Student: How does a small protein hold on to a site that combines exposed strand backbone, greasy side chains and a positively charged loop? The target is a GCN5-related N-acetyltransferase from Gloeocapsa sp. PCC 7428.

Target sequence: MRSQPCMETRRLHENDLELLASAIWLLIPEEDRSDNIASDAYLKQALTDKNCYFILSEIDSTLIGYLSAFRFPAVETTSFQVYLCDIVVDKNFRRKGIGTRMIEELKRCA

Starting minibinder: MRKRFRNSNLEPYRDPEDGLEWFVETIVLREDEDGEIEAYVVLYNRDGDVKIVKLSDVDIDFD

A model of the two together, with the target as the first chain:
């Protein structure tokens, strides 16, 4: 393996339940998240919904970015739209294009 | 659903064309005329005006 830091940005799927829970815990400020941990069933339902997008960025297995979005119909134009709900980047990794990388990955998945 | 997207540094965008400060309401992806998915930023100002611009056309910081 090369010694360069490995940055990965990808969409989460149903097998990424623990990773999604970790992202919420680590990246969302304590005052902005539920005191209750979301159930495995709730997270699995969200991850298996094809219209729900959860995207994560990591560097050397450290969680540094998170994006969530929803795809829904725009019937007036006979099309679909994707709305961003959250985009969060670890404050120690700002201004490095991580938010842009997550938006580009969302565009690729849509 | 009205949910402000989370960005720990939510600074207004100053548009050089009109000299006004604009706040990010959300980002929306849409398929454009040639079938490409484009990202658009929905902006609002203090007067309650709304405009939509391509993300690639503005320098908005998501950190």
């Amino acid at each position: 393996m090369r010694s360069q830091p490995c940055m990965e940005t990808r969409r989460l799927h149903e097998n990424d339940l623990e990773l999604l829970a970790s992202a919420i815990w680590l990246l969302i400020p304590e005052e902005d998240r539920s005191d209750n941990i979301a159930s495995d069933a709730y997270l699995k339902q969200a991850l298996t919904d094809k219209n729900c997008y959860f995207i994560l960025s990591e560097i050397d297995s450290t969680l540094i970015g998170y994006l969530s979005a929803f795809r829904f119909p725009a019937v007036e134009t006979t099309s679909f739209q994707v709305y961003l709900c959250d985009i969060v980047v670890d404050k120690n990794f700002r201004r490095k294009g991580i938010g842009t990388r997550m938006i580009e990955e969302l565009k690729r998945c849509a | 659903m009205r949910k402000r997207f989370r960005n720990s540094n939510l600074e207004p965008y100053r548009d050089p064309e009109d000299g006004l400060e604009w706040f990010v309401e959300t980002i929306v992806l849409r398929e454009d005329e040639d079938g490409e998915i484009e990202a658009y930023v929905v902006l609002y100002n203090r007067d309650g005006d709304v405009k939509i611009v391509k993300l690639s056309d503005v320098d908005i910081d998501f950190d």

Tutor: It has to replace the water it displaces with hydrogen bonds and well-fitted nonpolar surface. Here the binder's second strand pairs with target V82 and L84, while its terminal loops reach target I87 and R95. All structures and binding effects are computed estimates, untested by experiment.

Student: What would you expect from F5Y, E38Q and F62L together?

Tutor: Expect roughly unchanged binding, so the starting design remains the baseline. Binder loop residues 5 and 62 both let go of target I87, and L62 settles against target G99 and T100 instead of I103. Binder L29 gains packing on target V82, perhaps offsetting the losses.

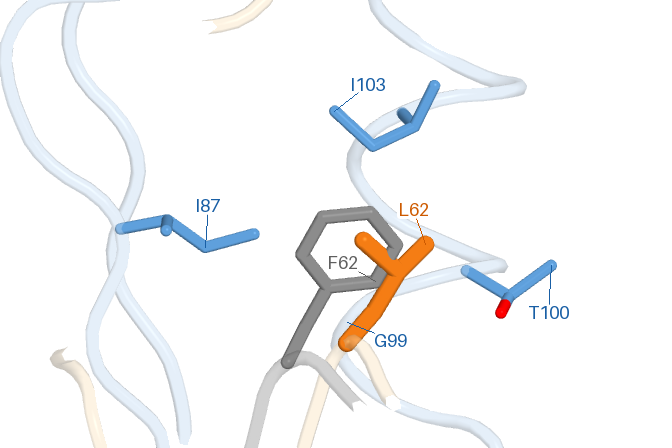
F62L near target I87, G99, T100 and I103, with the old side chain gray, the new one orange and the target blue. These views use one predicted model apiece and draw its polar contacts as dashes; some don't hold up in repeat predictions, and the text doesn't count them.

Student: Does E38N alone weaken or strengthen the grip?

Tutor: Neither, in the prediction, so the baseline stands. E38, on the binder's third strand, only grazes target K107, and asparagine makes no lasting contact. That charge seems to contribute little.

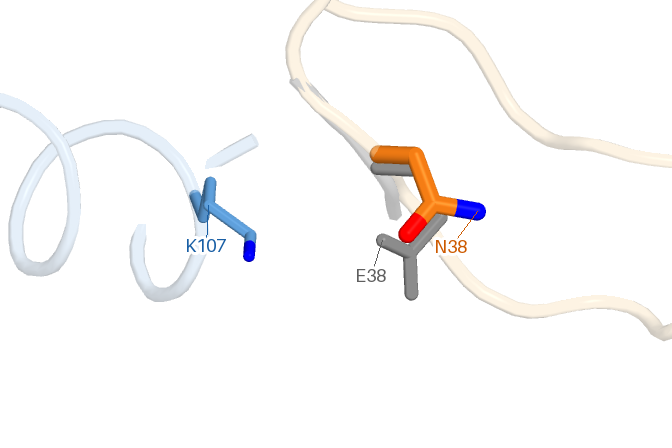
E38N beside target K107.

Student: Would the F5Y, I27V, F62P variant outcompete the baseline?

Tutor: Plausibly not; they look evenly matched, and nothing is kept. The binder shifts: its R6 loses salt bridges to target D32 and D86, while its V27 reaches target I103 and its P62 makes a backbone hydrogen bond with target K96. Gains and losses may cancel.

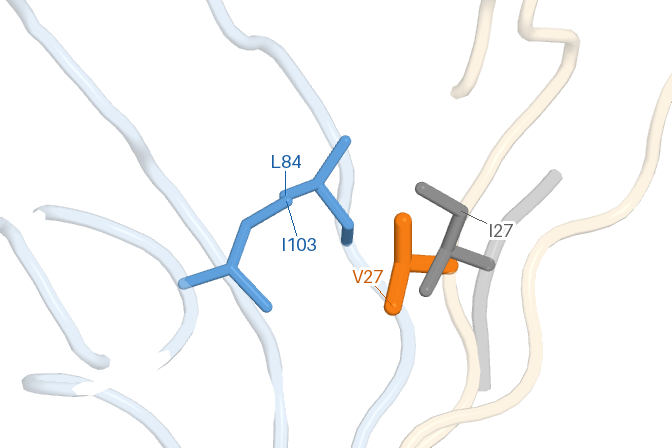
I27V with target L84 and I103.

Student: What would you expect from R30S?

Tutor: Expect similar binding and the same baseline. On the binder's second strand, arginine lies against target Q81, which serine hardly reaches. The long side chain appears dispensable.

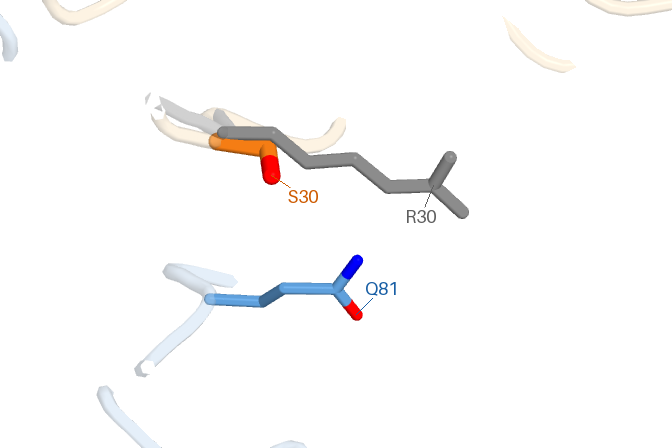
R30S beside target Q81.

Student: What do F5L and D63G do to the grip?

Tutor: They are predicted to strengthen it, and both enter the baseline. Where binder F5 touched only target I87, the more flexible leucine fits along L84 through I87. At the binder's tail, glycine trades aspartate's packing on target R94 and R95 for light contact along that loop. Either substitution could be responsible.

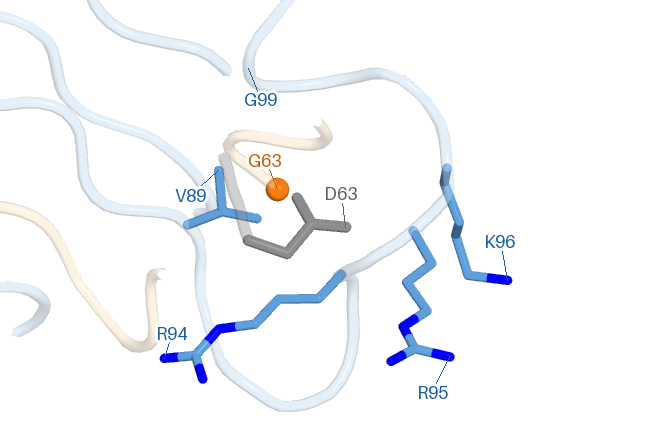
D63G with target V89, R94, R95, K96 and G99.

Student: Would L5M, N9E and L29S together outcompete that baseline?

Tutor: No, the variant is predicted to lose badly and is dropped. No reliable bound arrangement emerges. Binder L29 normally rests against target helix residues L106 and K107, and a small polar serine could leave that surface uncovered. The changes at L5 and at N9, which touches target R94, may also hurt.

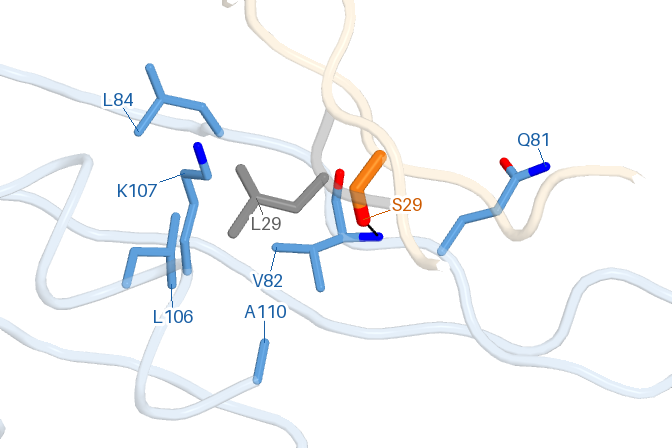
L29S among target Q81, V82, L84, L106, K107 and A110.

Student: What would you expect from K3P, N9H and E31P?

Tutor: Expect stronger binding, probably; all three join the baseline. In the binder's opening loop, P3 keeps target Y83 but gives up C85, and H9 still lies against target R94. At the end of the second strand, P31 meets target F80, as does binder I37. Covering that aromatic ring may help, though no substitution is isolated.

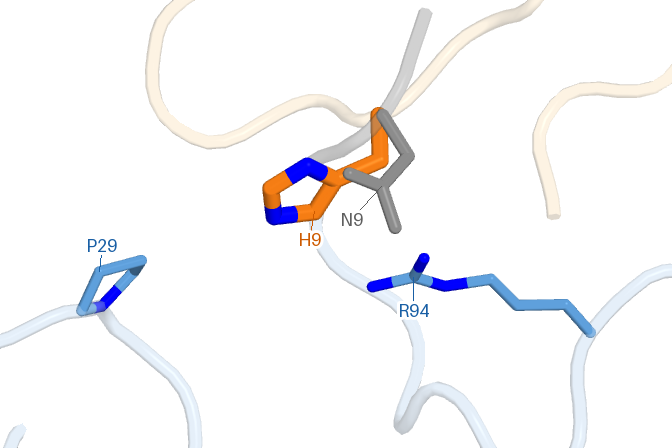
N9H with target P29 and R94.

Student: Do I27R, R30D and L55K weaken or strengthen the grip?

Tutor: They weaken it sharply in the prediction, with no dependable placement, and are discarded. Binder I27 sits against target L84, a nonpolar setting where arginine's charge would be costly to bury. That is one suspect, but the new charges at binder positions 30 and 55, near target Q81 and I103, confound it.

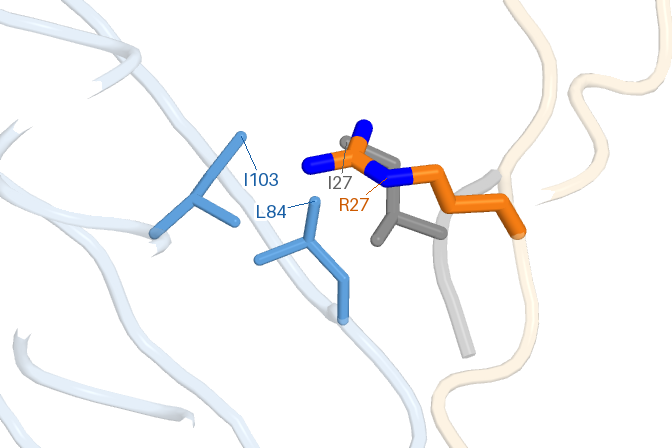
I27R with target L84 and I103.

Student: Would I27V alone outcompete the baseline?

Tutor: Yes, plausibly it would, and it becomes the baseline. Valine keeps the backbone hydrogen bond and packing with target L84 and adds contact with I103. Being one carbon smaller may let it sit more snugly between the target's strand and helix, a benefit not evident in its earlier combination.

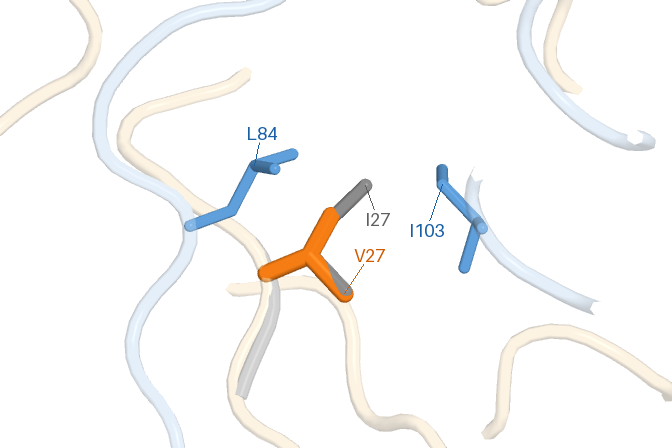
I27V against target L84 and I103.

Student: What would you expect from N7Y, V27Y and P31A?

Tutor: Expect much weaker binding, so the baseline stays. The model finds no convincing complex. Tyrosine may crowd the space beside target L84 at position 27, or near D86 and I87 at position 7, while alanine removes the ring that met target F80.

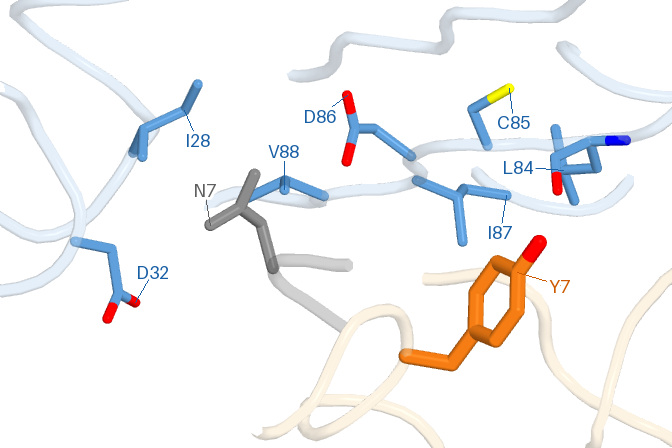
N7Y, laid onto the earlier design's pose, with target I28, D32, L84, C85, D86, I87 and V88.

Student: How does N7S affect the grip?

Tutor: The predicted grip is essentially unchanged, and it is not kept. Asparagine only brushes the target, whereas serine nestles against target I87 and hydrogen-bonds to its backbone. Binder R6 and H9 also gain bonds to the target's backbone. These may merely replace bonds to water.

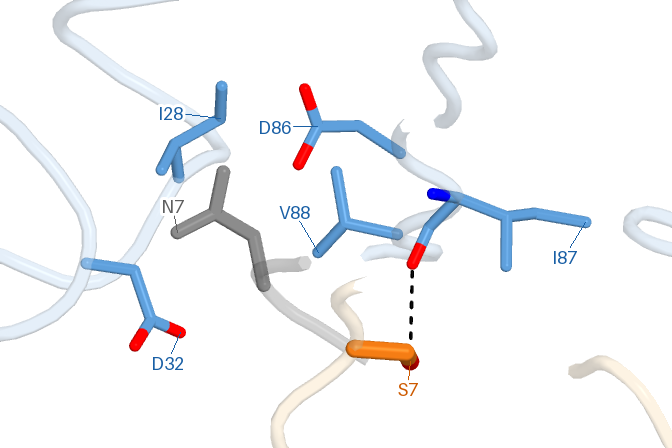
N7S with target I28, D32, D86, I87 and V88.

Student: Would the G63D variant outcompete the baseline?

Tutor: No, plausibly it would lose, so glycine stays. Binder G63 makes a backbone bond with target R95. Aspartate bonds along the target's backbone from R95 to G99, although binder D61 loses its packing on R95. The contacts alone don't explain the decline; stripping water from the carboxylate may cost more than those bonds repay.

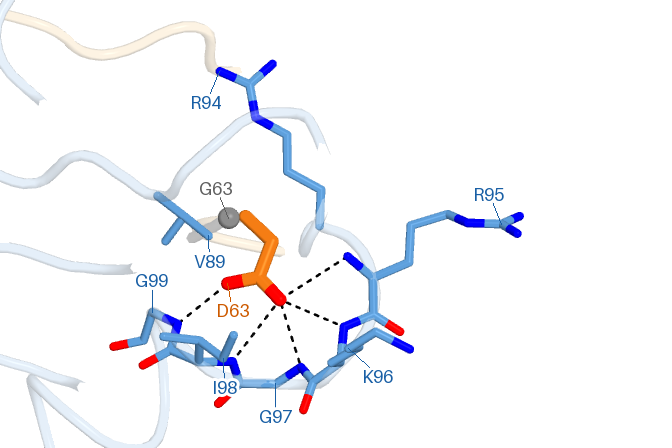
G63D with target V89 and R94 through G99.

Student: What would you expect from V27Y with F62L?

Tutor: Expect far weaker binding; neither is adopted. Binder Y27 retains target L84 but loses I103, while L62 keeps target G99 and I103 and adds T100. Since F62L appeared earlier in an evenly matched variant, tyrosine's bulk is the likelier cause.

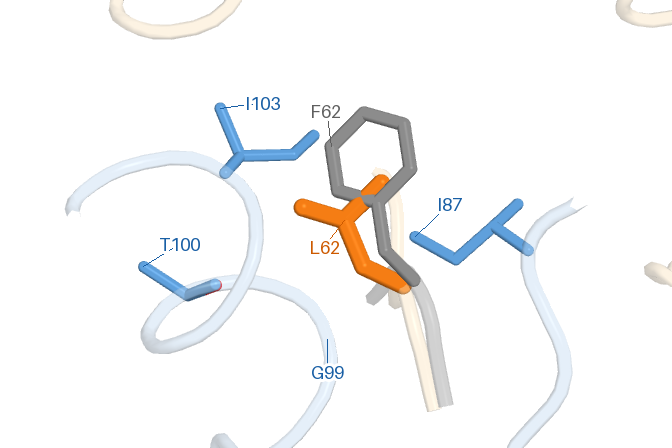
F62L with target I87, G99, T100 and I103.

Student: Do S8P, V27I and G63D weaken or strengthen the grip?

Tutor: They are predicted to weaken it, and the baseline holds. Binder P8 finds target P29, but I27 loses target I103 and D63 again bonds along the target's loop. Those last two reverse substitutions that are favorable individually, which probably accounts for the decline.

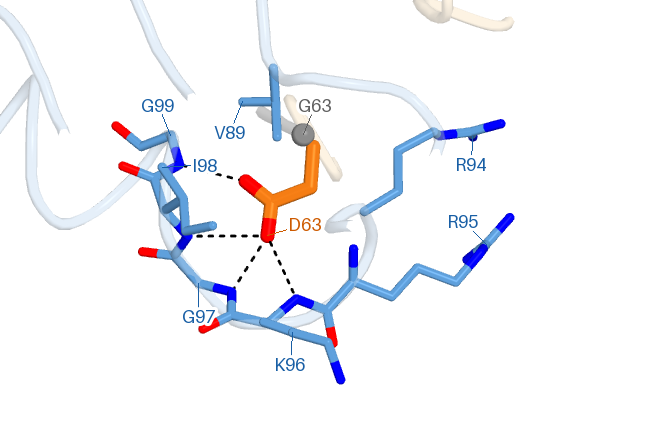
G63D beside target V89 and R94 through G99.

Student: Would N7S, S8P and L55K together outcompete the baseline?

Tutor: Yes, plausibly, and all three are carried forward. Binder S7 bonds to target I87's backbone, and P8 rests on target V88, which S8 never held. In a later binder loop, K55 turns leucine's glancing contact into packing on target T100 and I103, with a hydrogen bond to T100. Binder V27 loses I103. N7S alone was neutral, so a stiffer loop, the lysine's reach or the combination may explain the gain.

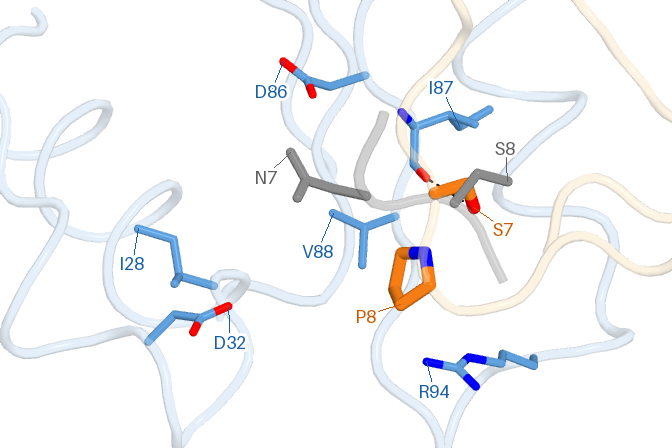
N7S and S8P with target I28, D32, D86, I87, V88 and R94.

Student: What would you expect from R2F?

Tutor: Expect stronger binding, probably, making this the baseline. Arginine near the binder's start has no stable partner, whereas phenylalanine gathers against target F70, F72 and Y83. Burying a ring among these aromatics apparently outweighs binder V28's lost contact with Y83.

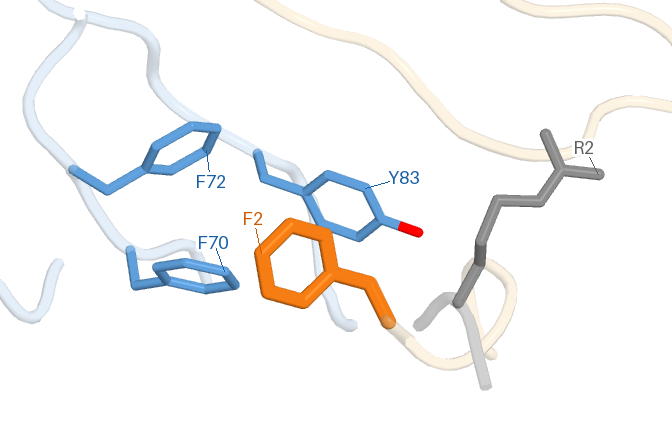
R2F with target F70, F72 and Y83.

Student: Does E17A weaken or strengthen the grip?

Tutor: Neither, by prediction, so it is not kept. Neither side chain at this binder loop position holds the target.

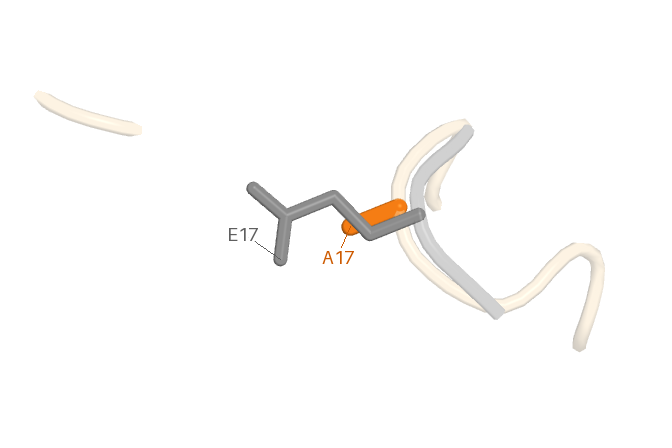
E17A, with no target residue close enough to draw.

Student: Which design is best overall?

Tutor: The baseline that gained R2F, predicted to bind far better than the start.

Final sequence: MFPRLRSPHLEPYRDPEDGLEWFVETVVLRPDEDGEIEAYVVLYNRDGDVKIVKKSDVDIDFG

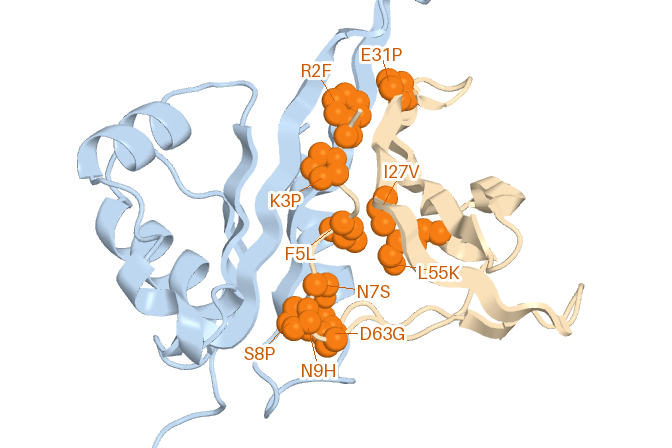
The final complex, with the target pale blue, the binder pale orange and side chains that differ from the start as orange spheres.

Student: So what does this target want from a binder?

Tutor: The predictions favor backbone pairing supported by well-sized nonpolar side chains. Binder V27 and L29 pair with target L84 and V82, with L29 also covering the helix at L106. The opening loop follows target C85 through V89, with leucine at binder position 5 and an aromatic at 2 for the F70, F72 and Y83 cluster. Prolines at binder 3, 8 and 31, serine at 7, histidine at 9 and lysine at 55 suit the model too, though their support comes from combinations. At the tail, binder F62 covers target I103, and glycine is preferred at 63.

The predictions argue against aspartate at binder 63 and, from combined substitutions only, against bulk or charge at 27 and a small polar residue at 29. Extra hydrogen bonds alone do not ensure stronger predicted binding.